# Editing a nanobody against a molybdenum cofactor sulfurase domain protein

The target is a molybdenum cofactor sulfurase middle domain-containing protein from Bacillaceae, possibly just one domain of it.

Target sequence: MLIGYMKKIVRHPVKSFYGESVQKSKIMEYGLYGDRSHAYLDEKRKGEFLTITQFPEMVRYKARFAGEEFMDEYPKVEIMTPEGKVADWKDEEIIKEIENKSKRKISTIEYSPSHVPLGSIAEEHI

Starting nanobody: QVQLQESGGGLVQAGGSLRLSCAKSGRTFSIHATGWFRQAPGKEREFVAAISRGGRNTNYADSVKGRFTILRDKGMNTAYLQMNSLEPEDTAVYYCAAAKVLTNFEKYYEFWGQGTQVTVSS

This is the structural model for those sequences.
């Protein structure tokens, strides 16, 4: 088994949400597998990323990959709300909750497992 | 270097069904999503549906959920839009589009077909 170079690995499947601790992760040219590979977009700002600037409570949402990691497609992304509700990150009720709390109309974006653009990553870390 | 060709449009009565096809050719290895957009006369082009390259992830506009299904051909670069329970409000030119990301936002779609007309009569 190839394990990464660290014993404690934290990655963030959803940009600006709290991440997940894992025991291993594939190492990609952009960093950890799927790090910041999913994001909400703020339609009020013409599709710029929804971040803690617009919605500070994002740091209290936790995201994880739920399933086997492949190179052709991500597994499901599960989130846990601050209140403890677990749902898919695109769940209609979750979308409405985020829209209500942020006062923003939002949509989603998902990158491929093999390529996450530097713009998605650089805002949070190198 | 990616070419998209739509087919399957036409005239159908309300309540009817149509299946649109989108064939992709060229350098498609970087494409992660294939989507459908539509434009009714006098309106802005709007998102309809999109599917990931692996076929496991789909997005739908709220207005078509439960009526439309996006599918892809196993092993080929073809996507389909199955449209059921068609309404006059579905009348539009339907465009196939391809992107490196799965999203509802049109600005991320780099490659576009020429469009196919769907007309739903009452």
């Amino acid at each position: 088994m190839l394990i990464g170079y660290m014993k404690k690995i934290v990655r963030h499947p959803v940009k600006s949400f709290y991440g997940e601790s894992v025991q291993k992760s594939k190492i990609m040219e952009y960093g950890l597998y799927g790090d910041r590979s999913h994001a909400y977009l703020d339609e009020k700002r013409k599709g710029e990323f929804l971040t803690i600037t617009q919605f500070p409570e994002m740091v209290r949402y936790k995201a994880r990959f739920a399933g086997e990691e492949f190179m052709d497609e991500y597994p499901k992304v599960e989130i846990m709300t601050p209140e403890g509700k677990v749902a898919d990150w695109k769940d209609e009720e979750i979308i409405k909750e985020i829209e209500n709390k942020s006062k923003r109309k939002i949509s989603t974006i998902e990158y491929s497992p093999s390529h996450v653009p530097l713009g998605s990553i650089a805002e949070e870390h190198i | 270097q990616v070419q998209l060709q739509e087919s399957g449009g036409g005239l159908v009565q309300a309540g009817g069904s149509l299946r649109l096809s989108c064939a992709k050719s060229g350098r498609t290895f970087s494409i992660h999503a294939t989507g459908w957009f539509r434009q009714a006369p006098g309106k802005e082009r709007e998102f309809v549906a999109a599917i990931s390259r692996g076929g496991r992830n789909t997005n739908y506009a709220d207005s078509v959920k439960g009526r439309f299904t996006i599918l892809r051909d196993k092993g080929m670069n073809t996507a389909y839009l199955q449209m059921n329970s068609l309404e006059p409000e579905d009348t539009a030119v339907y465009y196939c589009a391809a992107a490196k990301v799965l999203t509802n936002f049109e600005k991320y779609y780099e490659f576009w077909g020429q469009g196919t007309q769907v007309t739903v009569s009452s």

The site centres on a target strand, Ser107 to Tyr111. The nanobody's CDR3 loop lies against it and reaches a patch around target Leu41. CDR1 touches target Ser112, while CDR2 hydrogen-bonds to target Glu73 and Lys90. Numbering is sequential along each chain.

All structures and binding effects here are computed predictions, not experimental measurements. Each candidate is compared with the reference, the best design so far.

## 1. Positions 57 and 101

Q: What happens with serine in place of Asn57 (CDR2) and glutamate in place of Val101 (CDR3)?

A: Predicted affinity rises, and both edits enter the reference. Position 57 trades hydrogen bonds to target Glu73 for bonds to Lys90 and Glu110, which a small hydroxyl may suit. Glu101 retains valine's packing against target Ile109 and Tyr111, while binder Thr103 loses its bond to the target backbone.

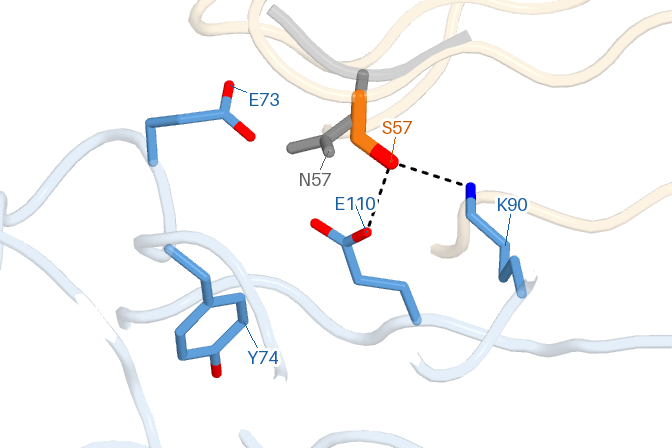
Serine (orange) in place of Asn57 (gray), with target Glu73, Lys90 and Glu110 (blue). Throughout, dashed lines are the polar contacts of just the one model drawn; the discussion ignores those that don't recur across predictions.

## 2. Positions 56 and 101

Q: What about tyrosine in place of Arg56 (CDR2) and leucine in place of Glu101?

A: Predicted affinity falls, so the reference stands. Tyr56 still rests against target Glu73 but loses the backbone hydrogen bond, along with arginine's complementary charge. Leu101, though more hydrophobic, finds no new partners.

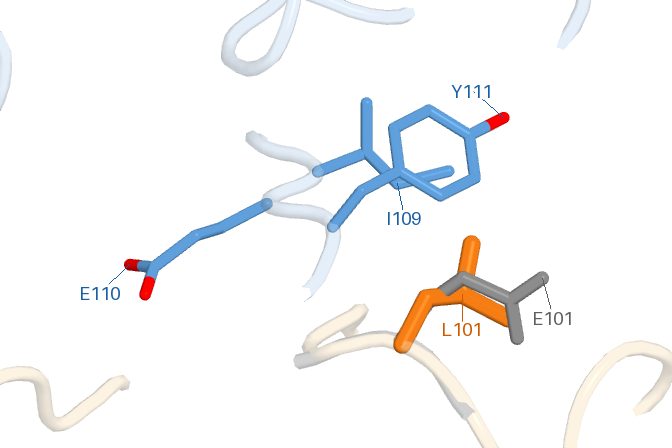
Leucine in place of Glu101, with target Ile109 and Tyr111.

## 3. Positions 102 and 105

Q: How does CDR3 fare with alanine in place of Leu102 and isoleucine in place of Phe105?

A: Predicted affinity falls. Ala102 keeps the backbone-to-backbone hydrogen bond with target Glu110 but stops packing there. Ile105 holds target Leu41 and reaches Ser107, giving up Glu43, Lys46 and Gly47. The lost packing apparently outweighs new hydrogen bonds from binder Thr103 and Asn104.

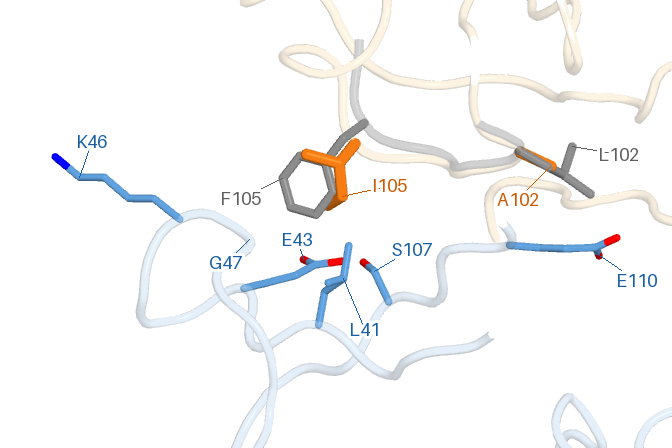
Isoleucine in place of Phe105 and alanine in place of Leu102, with target Leu41 and Glu110.

## 4. Positions 52 and 108

Q: What follows from lysine in place of Ser52 (CDR2) and tryptophan in place of Tyr108 (CDR3)?

A: Predicted affinity falls sharply, and no reliable binding arrangement emerges. In the reference, Ser52 hydrogen-bonds to target Glu73 and Tyr108 lies against target Ile109. Either larger replacement might crowd the interface.

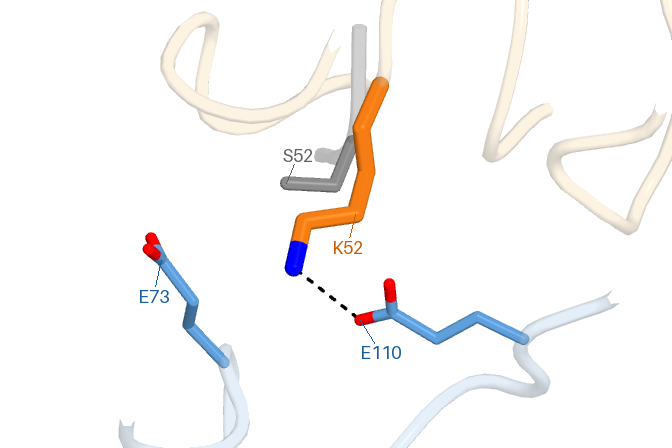
Lysine in place of Ser52, with target Glu73 and Glu110.

## 5. Positions 32 and 53

Q: What about phenylalanine in place of His32 (CDR1) and lysine in place of Arg53 (CDR2)?

A: Predicted affinity rises, making this the new reference. Phe32 exchanges histidine's hydrogen bond to target Glu110 for packing and still covers Tyr111 and Ser112. Position 53 only grazes the target either way. A nonpolar ring may suit this surface, though neither edit is tested alone.

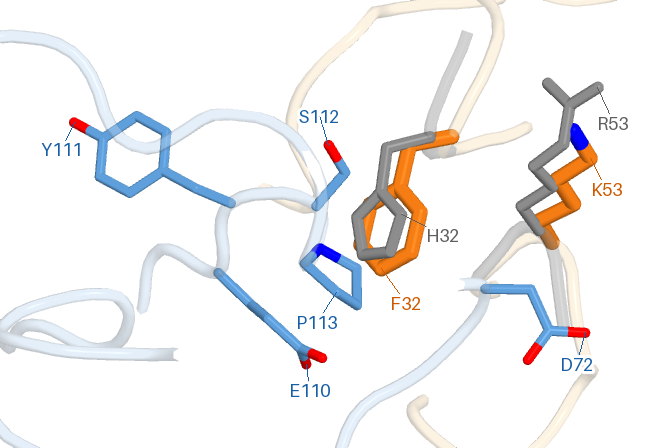
Phenylalanine in place of His32 and lysine in place of Arg53, with target Asp72, Glu110 and Tyr111.

## 6. Positions 59 and 105

Q: How do valine in place of Asn59 (CDR2) and isoleucine in place of Phe105 fare?

A: Predicted affinity falls steeply, and the nanobody cannot be placed confidently. Valine's side chain cannot reproduce asparagine's hydrogen bonds to target Lys90 and Thr108, and isoleucine again removes the ring covering the Leu41 patch. Both losses may contribute.

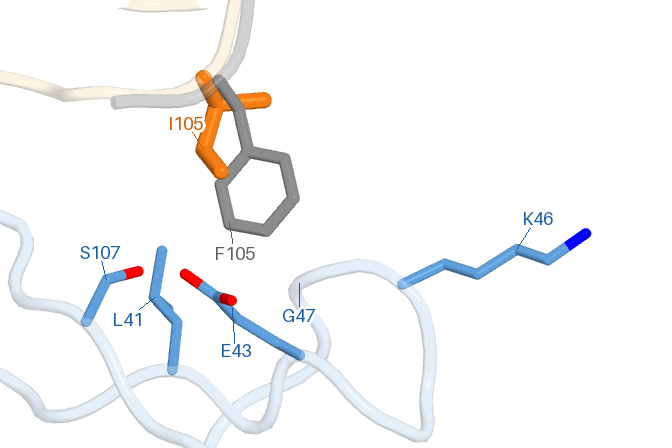
Isoleucine in place of Phe105, overlaid on the reference pose, with target Leu41 and Lys46.

## 7. Positions 52 and 101

Q: What happens with threonine in place of Ser52 and lysine in place of Glu101?

A: Predicted affinity falls. Thr52 preserves the bond to target Glu73, and Lys101 the packing against Ile109 and Tyr111. Binder Tyr108 leaves target Ile109, while binder Phe32 and Arg56 gain packing. These contacts offer no clear explanation.

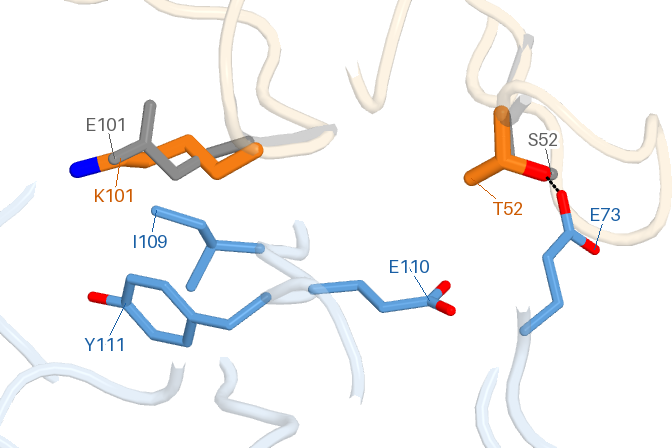
Lysine in place of Glu101 and threonine in place of Ser52, with target Glu73, Ile109 and Tyr111.

## 8. Positions 101, 102 and 105

Q: What about tyrosine in place of Glu101, isoleucine in place of Leu102 and tryptophan in place of Phe105?

A: Predicted affinity falls. All three keep their partners, Trp105 adds a hydrogen bond to target Glu43, and binder Lys107 gains a salt bridge to target Glu48. However, binder Phe32 loses its packing, suggesting that a bulkier CDR3 gains contacts at CDR1's expense.

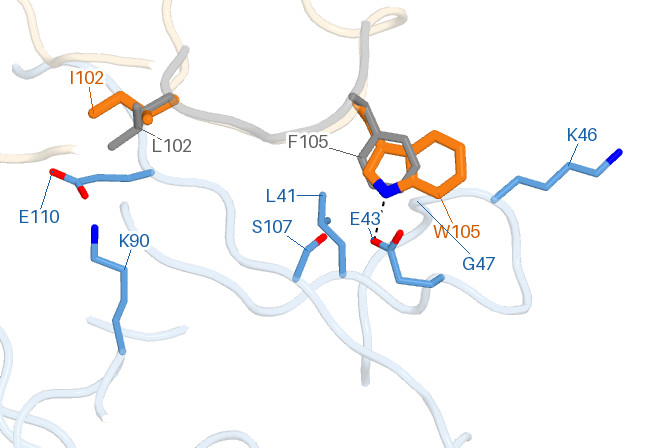
Tryptophan in place of Phe105 and isoleucine in place of Leu102, with target Glu43 and Glu110.

## 9. Positions 32, 102 and 104

Q: What follows from glycine in place of both Phe32 and Leu102, plus leucine in place of Asn104 (CDR3)?

A: Predicted affinity falls sharply, leaving no trustworthy model of the complex. Asn104 only brushes the target in the reference. The glycines remove CDR1's packing ring and may loosen the backbone that pairs with target Glu110.

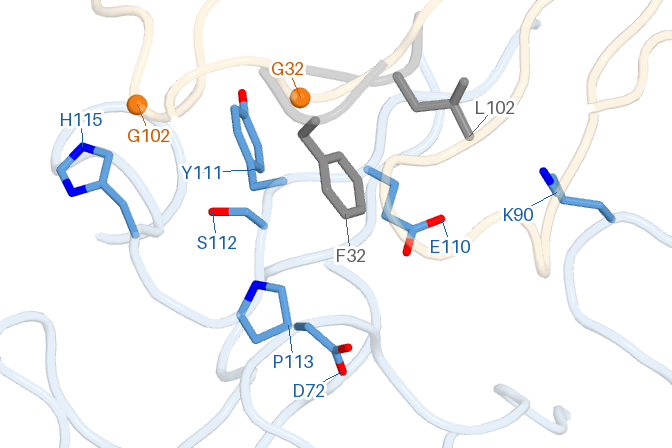
Glycine in place of Phe32 and Leu102, overlaid on the reference pose, with target Glu110 and Tyr111.

## 10. Positions 59, 102 and 103

Q: How about glutamine in place of Asn59, aspartate in place of Leu102 and histidine in place of Thr103 (CDR3)?

A: Predicted affinity falls a long way, and the binding geometry is uncertain. Aspartate could repel target Glu110. The other edits might disturb Asn59's bonds to target Lys90 and Thr108, or Thr103's fit against target Ile109.

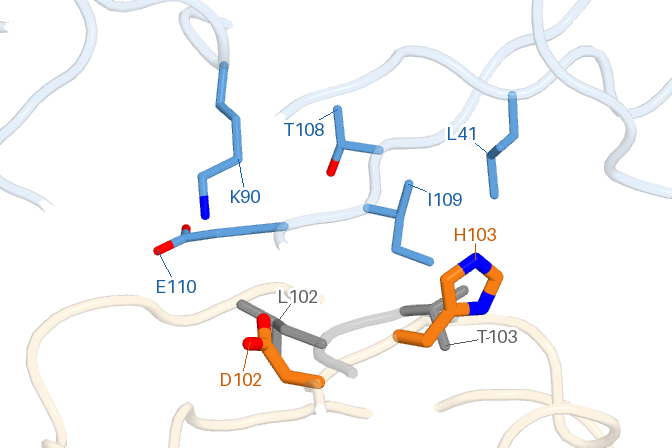
Histidine in place of Thr103 and aspartate in place of Leu102, with target Ile109 and Glu110.

## 11. Positions 52 and 54

Q: How does CDR2 fare with arginine in place of Ser52 and glutamate in place of Gly54?

A: Predicted affinity falls steeply. Arg52 forms a salt bridge with target Glu110, but binder Ser57 loses its bond there. Binder positions 52, 54 and 56 all stop hydrogen-bonding to target Glu73. Glu54 also brings negative charge near target Asp72 and Glu73, probably a poor match.

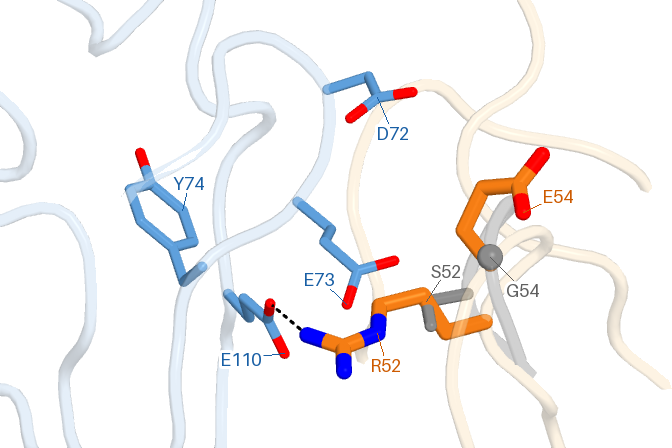
Arginine in place of Ser52 and glutamate in place of Gly54, with target Asp72, Glu73 and Glu110.

## 12. Positions 32 and 57

Q: What happens with tyrosine in place of Phe32 and glutamate in place of Ser57?

A: Predicted affinity falls sharply, with no dependable placement. Ser57's bond to target Glu110 may give way to repulsion between acids, and tyrosine's extra hydroxyl may not fit where Phe32 packs.

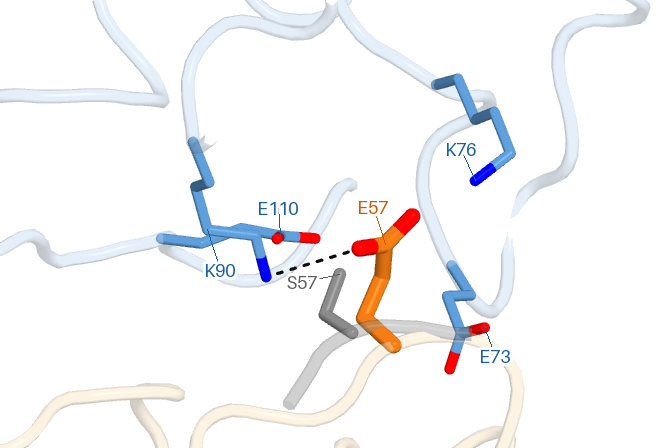
Glutamate in place of Ser57, with target Lys90 and Glu110.

## 13. Positions 56, 101 and 108

Q: What about serine in place of Arg56, alanine in place of Glu101 and phenylalanine in place of Tyr108?

A: Predicted affinity rises, and all three edits join the reference. Ala101 still meets target Ile109 and Tyr111, Phe108 keeps Ile109, and binder Phe32 adds target Pro113. Ser56 only skims target Glu73, which loses its bonds to binder positions 52, 54 and 56. Less polar surroundings for hydrophobic Ile109 may compensate.

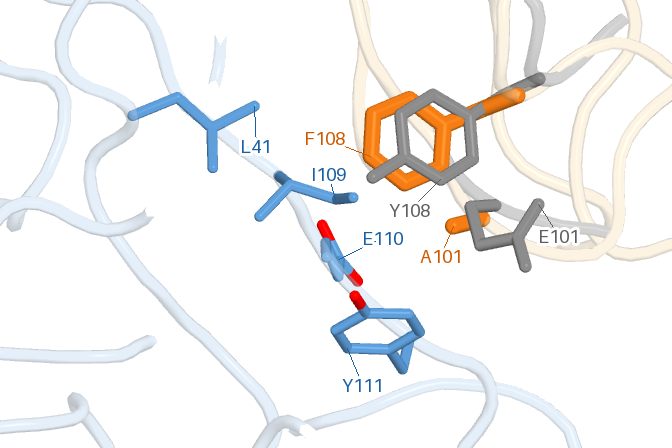
Alanine in place of Glu101 and phenylalanine in place of Tyr108, with target Ile109 and Tyr111.

## 14. Positions 57 and 104

Q: How do isoleucine in place of Ser57 and tyrosine in place of Asn104 fare?

A: Predicted affinity falls heavily, and no convincing complex emerges. Isoleucine lacks serine's hydroxyl for bonding to target Glu110. Tyrosine might crowd target Ser107 and Thr108, which asparagine only brushes.

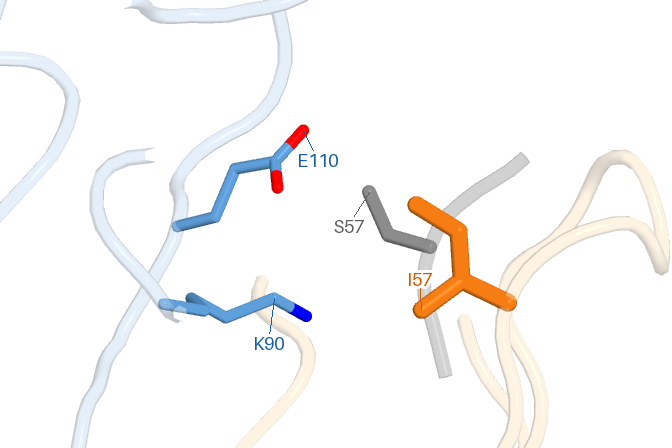
Isoleucine in place of Ser57, with target Lys90 and Glu110.

## 15. Positions 103 and 105

Q: What follows from arginine in place of Thr103 and histidine in place of Phe105?

A: Predicted affinity falls sharply, and the nanobody sits differently. Arg103 leaves target Ile109 for Phe49 and the Gly47 backbone, while His105 retains only Lys46 from its target patch. Losing hydrophobic contact with Ile109 and Leu41 may explain the shift.

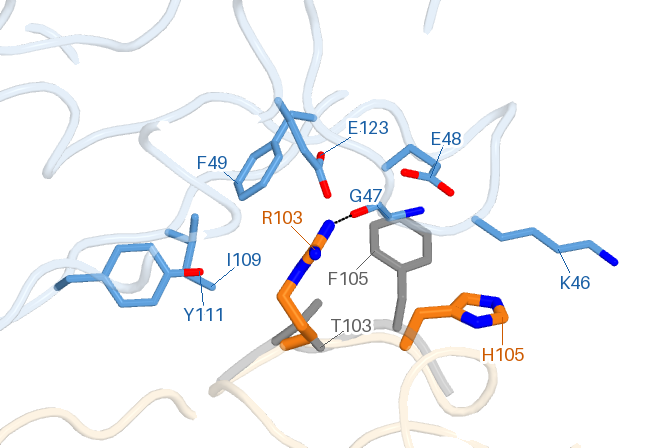
Arginine in place of Thr103 and histidine in place of Phe105, with the reference overlaid on the new pose beside target Lys46, Phe49 and Ile109.

## 16. Positions 56 and 102

Q: What about lysine in place of Ser56 and serine in place of Leu102?

A: Predicted affinity falls steeply. Lys56 makes fuller contact with target Glu73, Ser102 keeps the backbone bond to Glu110, and hydrogen bonds appear elsewhere. Yet binder Phe32 loses target Glu110, Tyr111 and Ser112, as in candidate 8, which may outweigh those gains.

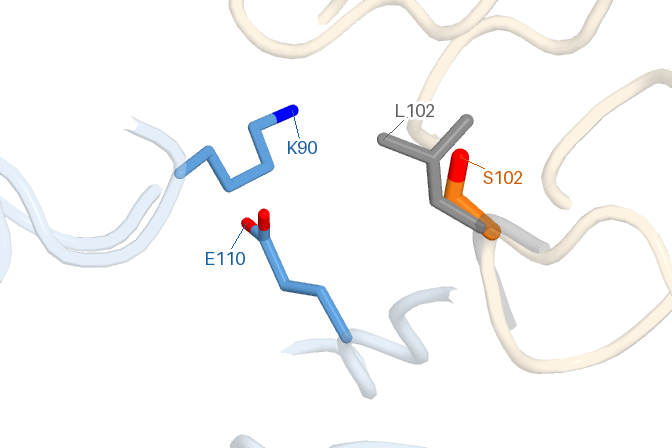
Serine in place of Leu102, with target Lys90 and Glu110.

## What the target wants

Candidate 13 is the best design, with predicted affinity far above the start and an interface modelled with moderate confidence. It carries Phe32, Lys53, Ser56, Ser57, Ala101 and Phe108.

Final nanobody: QVQLQESGGGLVQAGGSLRLSCAKSGRTFSIFATGWFRQAPGKEREFVAAISKGGSSTNYADSVKGRFTILRDKGMNTAYLQMNSLEPEDTAVYYCAAAKALTNFEKFYEFWGQGTQVTVSS

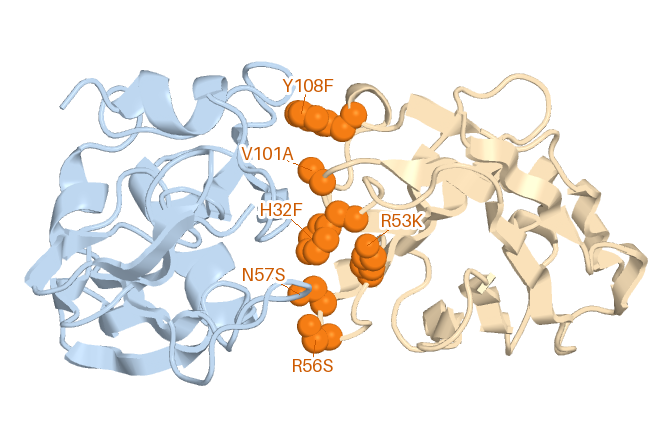
The final complex, with the target pale blue, the binder pale orange and side chains changed from the start as orange spheres.

Every candidate combines edits, so single-position preferences are inferences. The predictions favor compact, largely nonpolar packing along the target strand: binder Phe32 across Glu110 to Pro113, and binder Ala101, Thr103 and Phe108 around Ile109. They also favor keeping Leu102, whose backbone pairs with target Glu110, and Phe105 over the Leu41 patch.

In CDR2, they favor small polar side chains: Ser52, Ser57 bonding to target Glu110, and Asn59 bonding to target Lys90. Binder Thr58, Lys65 and Lys107 add polar links to target Lys90, Glu92 and Lys46, respectively, while bonds to Glu73 appear dispensable.

The predictions disfavor designs with long basic residues at binder position 52, acids at 54, 57 or 102, or larger side chains at 103 and 104, as well as those that gain hydrogen bonds at the cost of packing by Phe32 or Phe105.